# Nanobody variants against a Thermotoga eL8-family protein

The target is the ribosomal protein eL8/eL30/eS12/Gadd45 domain-containing protein from Thermotoga.

Target sequence: MEDQIRRKVYSYIGFAVRARKIVFGKERIRAYIRSPREKKLIIIAEDTSERMKRDTIMRCENKKVPYVIMFSKEELGRLLDKPAVSVIGLEEDNLIDAILGMVK

Starting nanobody (VHH), numbered sequentially along the chain: QLQLVESGGGLVQAGGSLRLSCTASGSGAVMGWFRQGPGKEREFVASIGVVTGRTYYVDSVKGRFTISRDNAKNTLYLQMNSLKSEDTAVYYCAASHLGWPKEYSHWGKGTRVTVSS

Structure prediction before any mutation:
């Protein structure tokens, strides 16, 4: 992934965090993937365990939820004032559209 | 940009084998092989999920072709066995940053495979 695109995506995630339009945590992520929301995007940290990556990916594919593998657990954690966060979901439709347009 | 470079194409007799390689500047979420034969549209051959290792093949190559990936080298392979004249094509490496939907947006320039009878 190009450095400029990574920085823009990271900034947009920051906007979603400040707007309180972010989901994280194992059970909350599973509920988010199953939810009736029209627009969804999952971000999986690059250094997430292989088991968690495979589980999250399977769930996303089964429910036709877009996902990218990007950033470290530390980078995502920093946005949320946590030491590390493995998986996040976005709840702001305009930011989802913008990120999808950049990573295609 | 994710950049993809294929190699390993050439002339081979029917029944023979050939191994294609694709080196990548990064890994994406899904990688795959496509091919375009003379006078035909580009068609899907095989794909592999970068994390899951899950593979898919077009029916015409099942049992004959094997897709694999070396994660450490960011290199995608296509082992082609029992080659037939209809396998003659330019083979393209492709990748997607999105894990779903699988919309291949990054392509190599291709490597030519000719299968002679």
């Amino acid at each position: 992934m190009e450095d400029q695109i990574r920085r823009k995506v990271y900034s947009y995630i920051g906007f979603a965090v400040r707007a309180r339009k972010i989901v994280f945590g194992k059970e909350r992520i599973r509920a988010y993937i199953r939810s009736p929301r029209e627009k969804k995007l999952i971000i999986i940290a690059e250094d997430t365990s292989e088991r968690m990556k495979r589980d999250t990916i399977m769930r996303c594919e089964n429910k036709k939820v877009p996902y990218v593998i990007m950033f470290s657990k530390e980078e995502l954690g920093r946005l949320l004032d946590k030491p590390a966060v493995s998986v996040i979901g976005l709840e702001e439709d305009n930011l989802i559209d913008a990120i999808l347009g950049m990573v295609k | 940009q994710l950049q993809l470079v294929e190699s390993g194409g050439g002339l081979v007799q029917a029944g023979g084998s050939l191994r294609l390689s694709c080196t990548a500047s990064g890994s994406g979420a899904v990688m795959g092989w496509f091919r375009q034969g003379p006078g035909k549209e580009r068609e899907f051959v095989a794909s592999i999920g970068v994390v899951t290792g899950r593979t898919y093949y077009v029916d015409s190559v099942k049992g004959r072709f094997t897709i694999s990936r070396d994660n450490a080298k960011n290199t995608l392979y296509l082992q082609m066995n029992s080659l037939k004249s209809e396998d003659t094509a330019v083979y393209y490496c492709a990748a997607s940053h999105l894990g779903w939907p699988k919309e291949y947006s990054h392509w190599g320039k291709g490597t030519r495979v000719t299968v002679s009878s």

All structures here are predicted, and every verdict on binding comes from scoring their interfaces, with nothing measured.

## Step 1: R54->K

The CDR2 mutation R54->K is predicted to be neutral, so the starting design remains the template, the best design so far. Binder R54 forms a salt bridge with E61 on a target helix, whereas lysine finds no lasting partner despite carrying the same charge. The bridge therefore seems dispensable in this background.

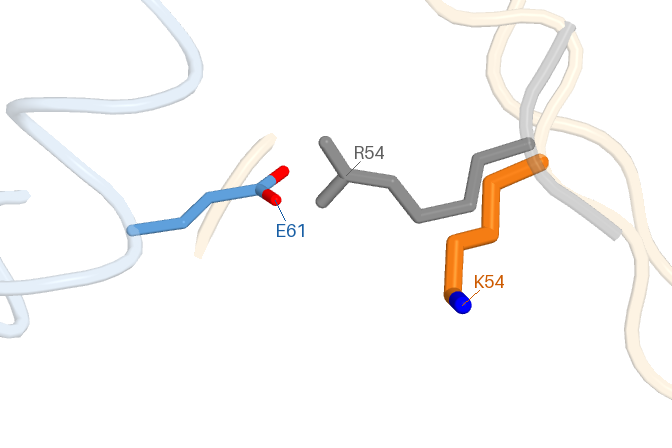
Binder R54->K beside target E61, with the old side chain in gray, the new one in orange and target residues in blue. Each close-up shows one of several predicted models, with close polar atoms joined by dashes; a bond that most other predictions lack is treated as absent in the text.

## Step 2: G99->Y and S105->G

Pairing G99->Y with S105->G in CDR3 scores level with the template, and neither is kept. Binder G99 makes a backbone-to-backbone hydrogen bond with Y67 on a target strand. Tyrosine trades this for packing against target E61 and Y67, while position 105 gives up a glancing contact with target K104.

Elsewhere, binder A29 reaches target Y67 and binder R54 hydrogen-bonds to target N62, but binder V51 and W100 leave target K53 and Y67, respectively. The gains and losses may cancel.

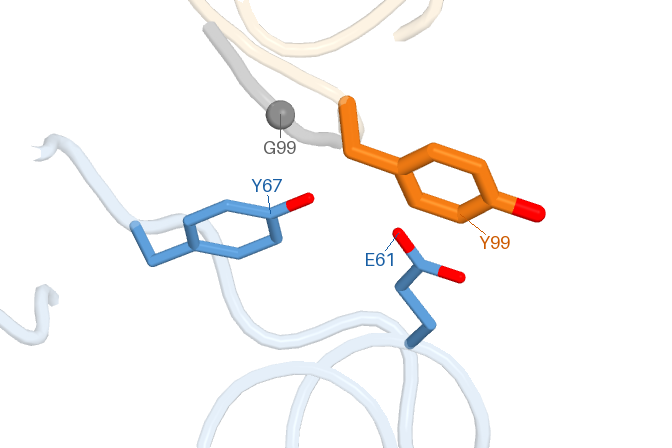
Binder G99->Y with target E61 and Y67.

## Step 3: T52->F and G99->Y

With T52->F and G99->Y, the design scores far below the template and is set aside. In CDR2, binder T52 hydrogen-bonds through its backbone to target R54 and rests against target I57, so this pair alters hydrogen-bonding residues at both the helix and the strand. The variant cannot be placed reliably on the target. Since Y99 is tolerated in step 2, suspicion falls on F52, although the two backgrounds also differ at position 105.

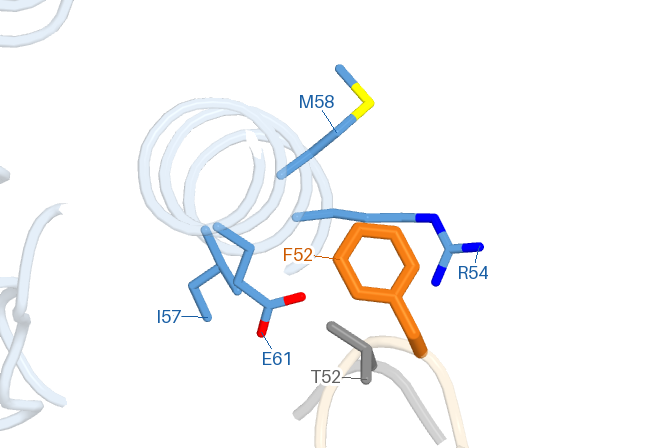
Binder T52->F with target R54, I57, M58 and E61.

## Step 4: H97->W and E103->Y

The CDR3 mutations H97->W and E103->Y leave the score about the same, and the template stands. Binder H97 only grazes target Y67, V68 and V103, while the larger tryptophan lies against M70 and V103. Binder E103 loses its salt bridge to target K104, though tyrosine still packs there. Added nonpolar contact may offset the lost charge pair, or neither may matter much.

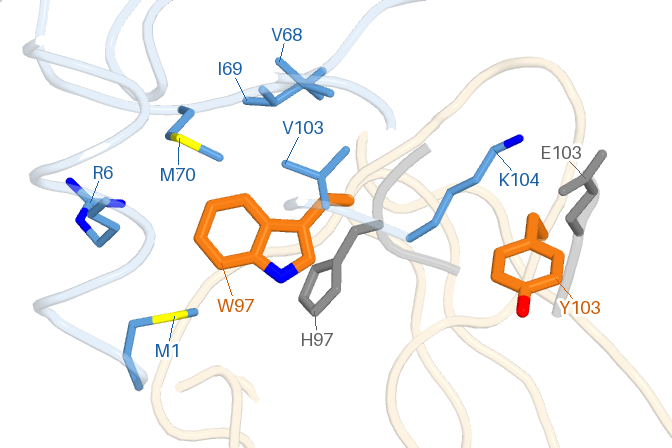
Binder H97->W and E103->Y among target residues including V68, M70, V103 and K104.

## Step 5: L98->M and G99->A

Together, L98->M and G99->A are predicted to be strongly deleterious, and both are dropped. Binder L98 sits against L100, V103 and K104 at the target's C-terminal end, next to the backbone bond from binder G99 to target Y67. No dependable complex emerges for the variant. Methionine is more flexible than leucine and alanine restricts the backbone more than glycine, so either could contribute.

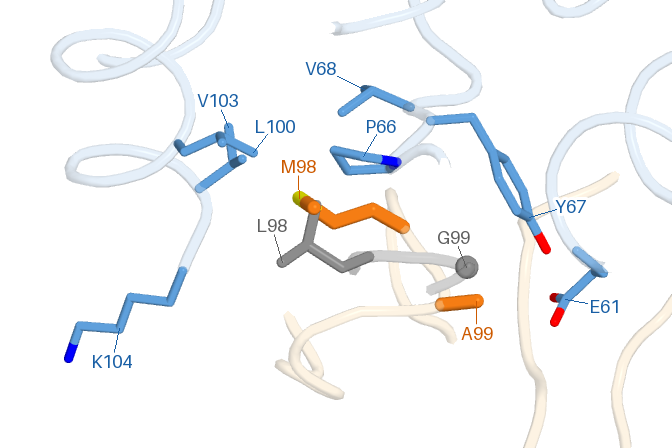
Binder L98->M and G99->A near target Y67, L100, V103 and K104.

## Step 6: T52->Y and L98->W

The variant carrying T52->Y and L98->W is far inferior by the score, leaving the template unchanged. Large aromatics replace both the threonine beside target R54 and I57 and the leucine beside target L100, V103 and K104. Crowding is plausible, but the modelled arrangement is too uncertain to show it or to separate the two mutations.

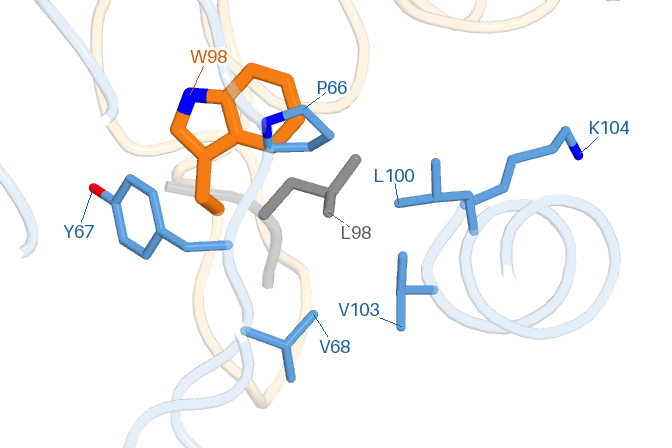
Binder L98->W with target P66, Y67, V68, L100, V103 and K104.

## Step 7: T52->W

On its own, T52->W scores below the template and is not retained. The threonine's contacts with target R54 and I57 give way to a model with no trustworthy binding orientation. Here the loss belongs to position 52 alone, suggesting that this face of the target helix accommodates an indole ring poorly.

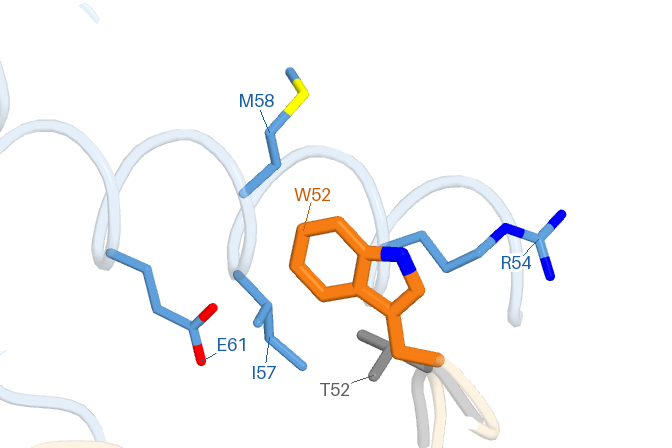
Binder T52->W beside target R54, I57, M58 and E61.

## Step 8: L98->V

The mutation L98->V scores far above the template, and this variant takes its place. Leucine contacts target L100, V103 and K104, and valine keeps L100 and K104. Binder W100 also loses its contact with target Y67.

These contacts do not explain so large a gain. One possibility is that valine, shorter and branched at its beta carbon, favors an extended backbone beside the target strand while remaining hydrophobic enough for target L100.

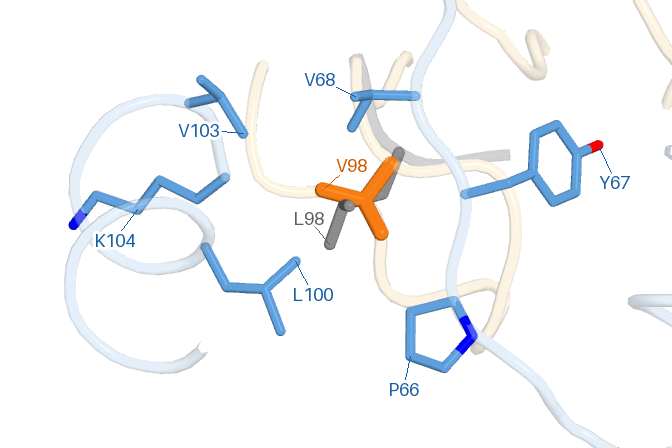
Binder L98->V with target P66, Y67, V68, L100, V103 and K104.

## Step 9: H97->Y and W100->G

Adding H97->Y and W100->G is predicted to be beneficial, and both join V98 in the template. Tyrosine preserves the histidine's contacts with target M1 and V103, and adds packing and a backbone-to-backbone hydrogen bond with K104. Glycine gives up the tryptophan's contacts with target K64 and P66 and only brushes E61, V65 and Y67.

Meanwhile, binder V98 and P101 meet target P66, and binder A29 meets target Y67. The loop may be seating more closely, but the gain cannot be assigned to either mutation alone.

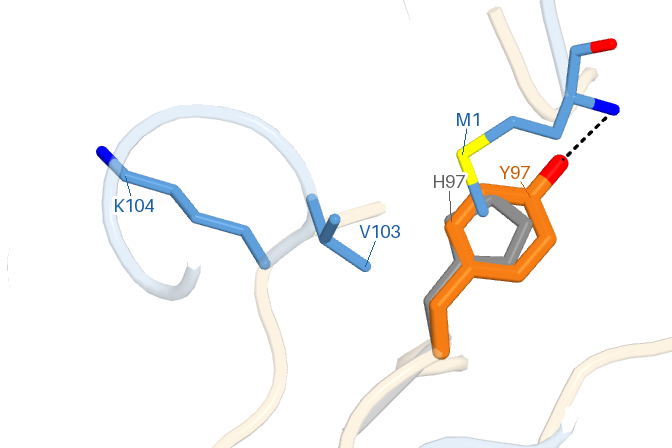
Binder H97->Y with target M1, V103 and K104.

## Step 10: G99->S

By the score, G99->S is far inferior to the template, so glycine stays. G99 supplies the backbone bond to target Y67, and with serine the complex is no longer predicted with confidence. This loop arrangement may depend on glycine's backbone freedom. Size alone is an unlikely explanation, because tyrosine is tolerated in step 2, with different contacts and in a different background.

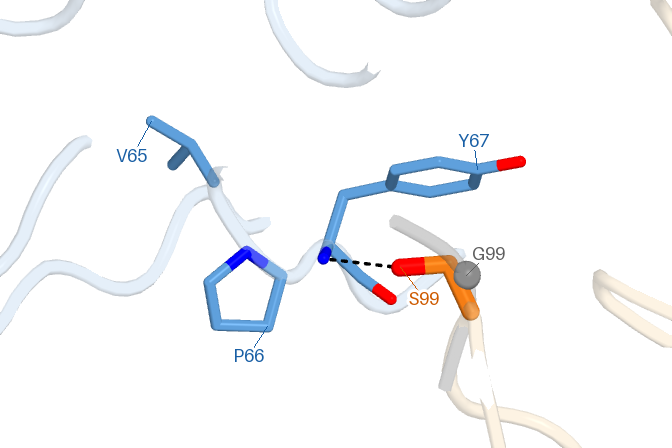
Binder G99->S beside target V65, P66 and Y67.

## Step 11: V98->Y and G99->Y

Introducing V98->Y and G99->Y puts the score far below that of the template, which is retained. In the template, binder V98 nestles among target P66, V68, L100, V103 and K104, while G99 bonds to target Y67. Adjacent tyrosines may disrupt both the close fit and the backbone pairing, though there is no reliable structure in which to check this.

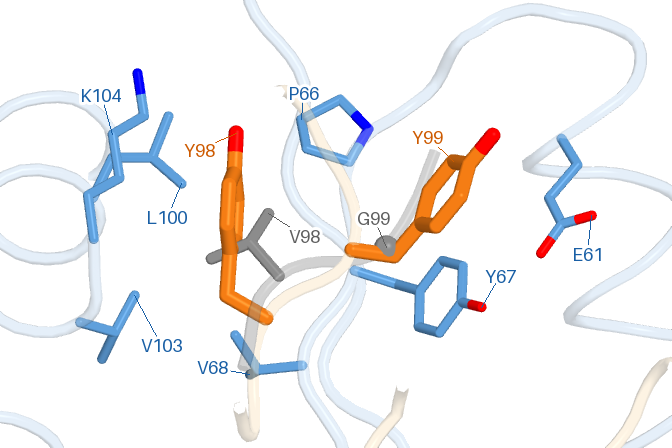
Binder V98->Y and G99->Y near target P66, Y67, V68, L100, V103 and K104.

## Step 12: G49->S

In CDR2, G49->S is superior by the score and enters the template. Glycine has no persistent target contact, whereas serine hydrogen-bonds to target E61. Binder V51 also gains packing against target R54, and binder T52 against target M58. A small hydroxyl donor suits a carboxylate, and the new bond may help settle the loop along the helix.

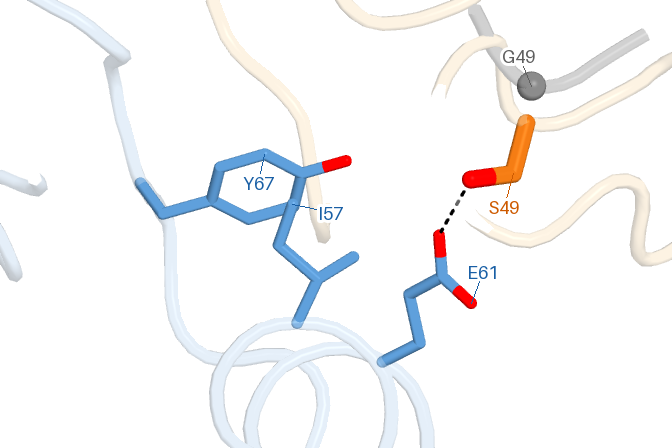
Binder G49->S with target I57, E61 and Y67.

## Step 13: S49->D

The prediction for S49->D is deleterious, and serine is kept. Aspartate hydrogen-bonds to target Y67, but replaces the bond to target E61 with a negative charge close to that carboxylate. Binder T52 shifts its packing from target M58 to target R54, binder V51 leaves target R54, and binder R54 loses a hydrogen bond to target N62. Charge repulsion is the likeliest cause of the decline.

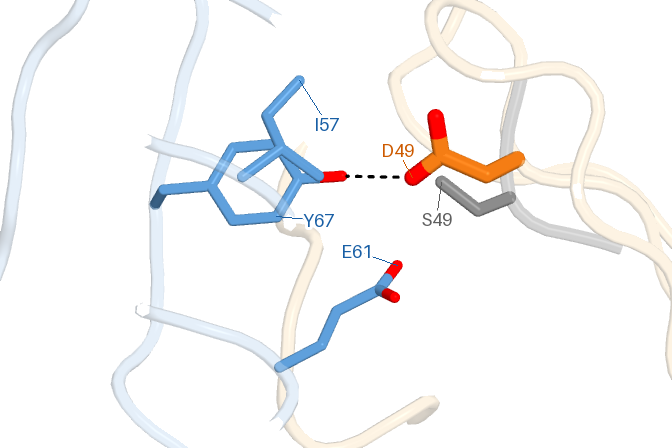
Binder S49->D with target I57, E61 and Y67.

## Step 14: G100->S and P101->T

The combination of G100->S and P101->T scores above the template, and both are carried forward. Where glycine only skims target V65, P66 and Y67, serine packs against K64 and Y67 and hydrogen-bonds to the backbone of V65. Threonine gives up the proline's contact with target P66.

Binder Y97 loses both its backbone bond and its packing with target K104, and binder R54 leaves target M58. The serine's new bond could outweigh these losses, but removing proline may also relax the loop, and this step does not distinguish the two effects.

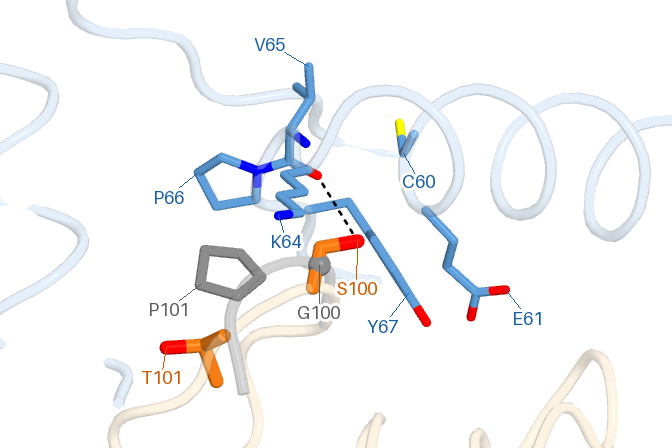
Binder G100->S and P101->T near target K64, V65, P66 and Y67.

## Step 15: T52->V

With T52->V, the score is essentially unchanged, and the template keeps threonine. T52 now lies against target I57 and E61 and hydrogen-bonds to E61. Valine has a similar shape without the hydroxyl, and contacts target R54, I57 and M58.

Binder R54 regains target M58 and binder Y97 recovers its backbone bond to target K104, while binder V51 leaves target R54. A compact, branched shape seems to matter more at position 52 than the hydrogen bond does.

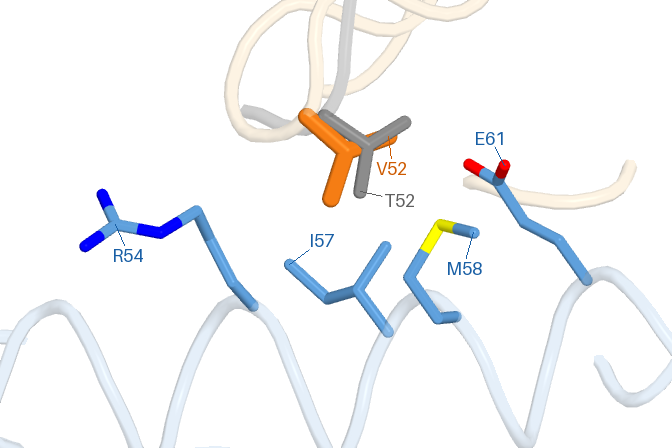
Binder T52->V with target R54, I57, M58 and E61.

## Step 16: T52->K

The mutation T52->K is predicted to be strongly deleterious and is discarded. Lysine stays against target I57 and replaces the hydrogen bond to E61 with a salt bridge. However, hydrogen bonds disappear between binder S49 and target E61, binder R54 and target N62, and binder H106 and the backbone of target K104. The long side chain may disturb an existing polar network, costing more than its complementary charge returns.

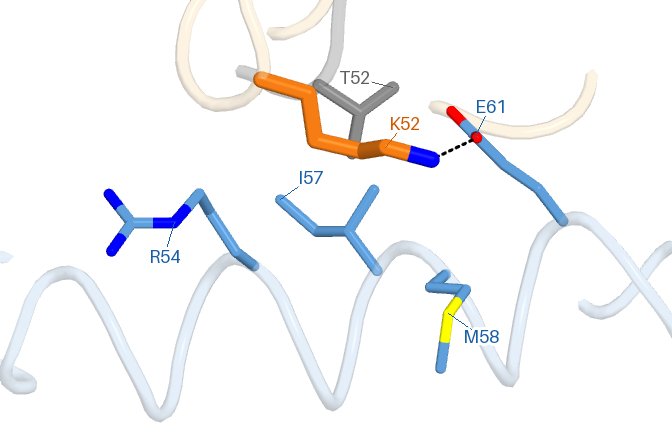
Binder T52->K beside target R54, I57, M58 and E61.

## Step 17: Y97->M

Making Y97->M gives a design on a par with the template, so tyrosine remains. Y97 rests against target M1, whereas methionine packs against target K104 and forms a backbone-to-backbone hydrogen bond with it. Contact with either end of the target chain appears to serve about equally well, and an aromatic ring seems unnecessary.

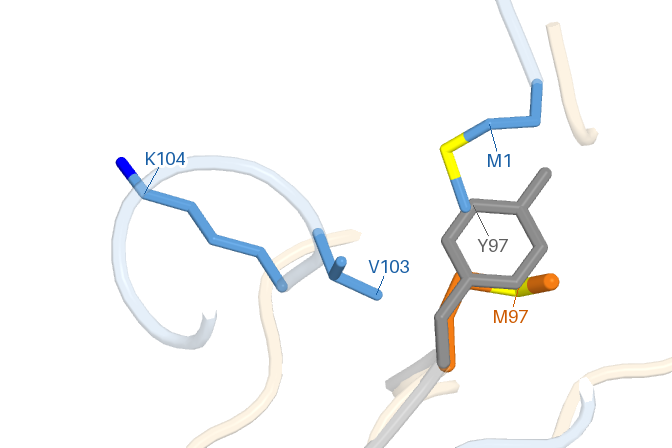
Binder Y97->M with target M1, V103 and K104.

## Step 18: T52->Q and S105->D

A design with T52->Q and S105->D scores far below the template and is not adopted. Glutamine exchanges the threonine's contacts at target I57 and E61 for hydrogen bonds with target R54. Aspartate still touches target K104 but loses the serine's bond to its backbone.

Binder H106 also loses its bond to that backbone, and binder V51 leaves target R54. A new hydrogen bond from binder S100 to the backbone of target E61 and a salt bridge from binder E103 to target K104 do not compensate. Either the longer side chain at 52 or an acid near the target's C-terminus could be responsible.

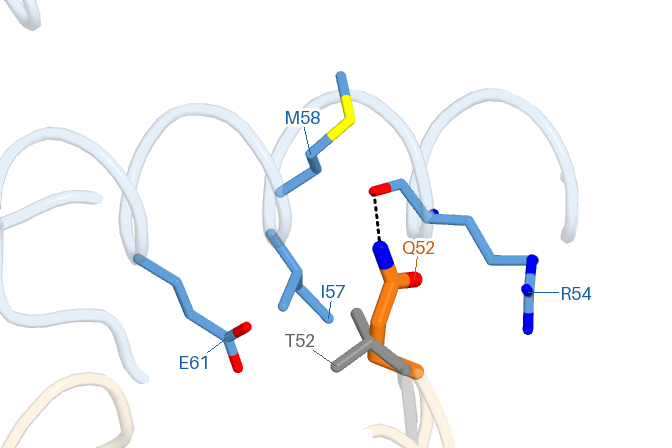
Binder T52->Q with target R54, I57, M58 and E61.

## Step 19: S105->Y

The single mutation S105->Y is predicted to be neutral, and the template is unchanged. Tyrosine maintains packing against target K104 but lacks the serine's hydrogen bond to its backbone. That bond appears dispensable, so its loss alone probably does not account for step 18.

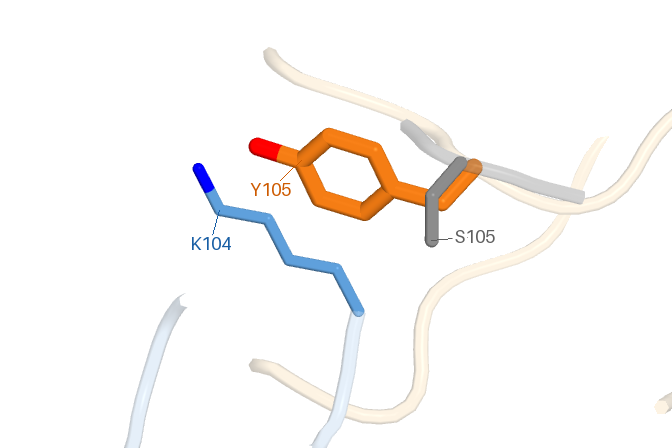
Binder S105->Y beside target K104.

## The resulting design and what the target favors

The best design is the template from step 14, which scores far above the start. Its net mutations are G49->S, H97->Y, L98->V, W100->S and P101->T, and its interface is predicted with confidence.

Final sequence: QLQLVESGGGLVQAGGSLRLSCTASGSGAVMGWFRQGPGKEREFVASISVVTGRTYYVDSVKGRFTISRDNAKNTLYLQMNSLKSEDTAVYYCAASYVGSTKEYSHWGKGTRVTVSS

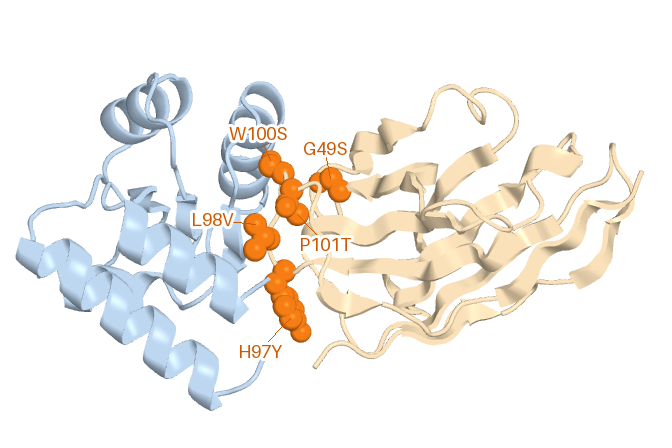
The final complex, with the target in pale blue, the binder in pale orange and side chains that differ from the start as orange spheres.

Along the target helix from R54 to N62, the predictions favor compact CDR2 side chains at binder positions 49 and 52. Serine at 49 bonds to target E61, and threonine or valine at 52 joins binder V51 against target I57. Binder R54 reaches target E61 and N62, although lysine scores similarly in the starting background.

Along the target strand and its preceding loop, they favor a CDR3 with small residues at 98 to 100. Binder V98, the mutation with the clearest predicted benefit, fits against target V68, L100 and K104. Binder G99 pairs with the backbone of target Y67, which binder A29 also contacts. Binder S100, favored together with T101, bonds to the backbone of target V65. Binder positions 97, 105 and 106 meet the target's termini, where there is more latitude: methionine is tolerated at 97 and tyrosine at 105.

The predictions argue against aspartate at 49, tryptophan or lysine at 52, and serine at 99. Other long or aromatic residues at 52, and larger residues at 98, also look risky, though that evidence comes only from paired mutations. Across the central interface, close fit and small hydrogen-bonding groups are favored over added bulk or charge.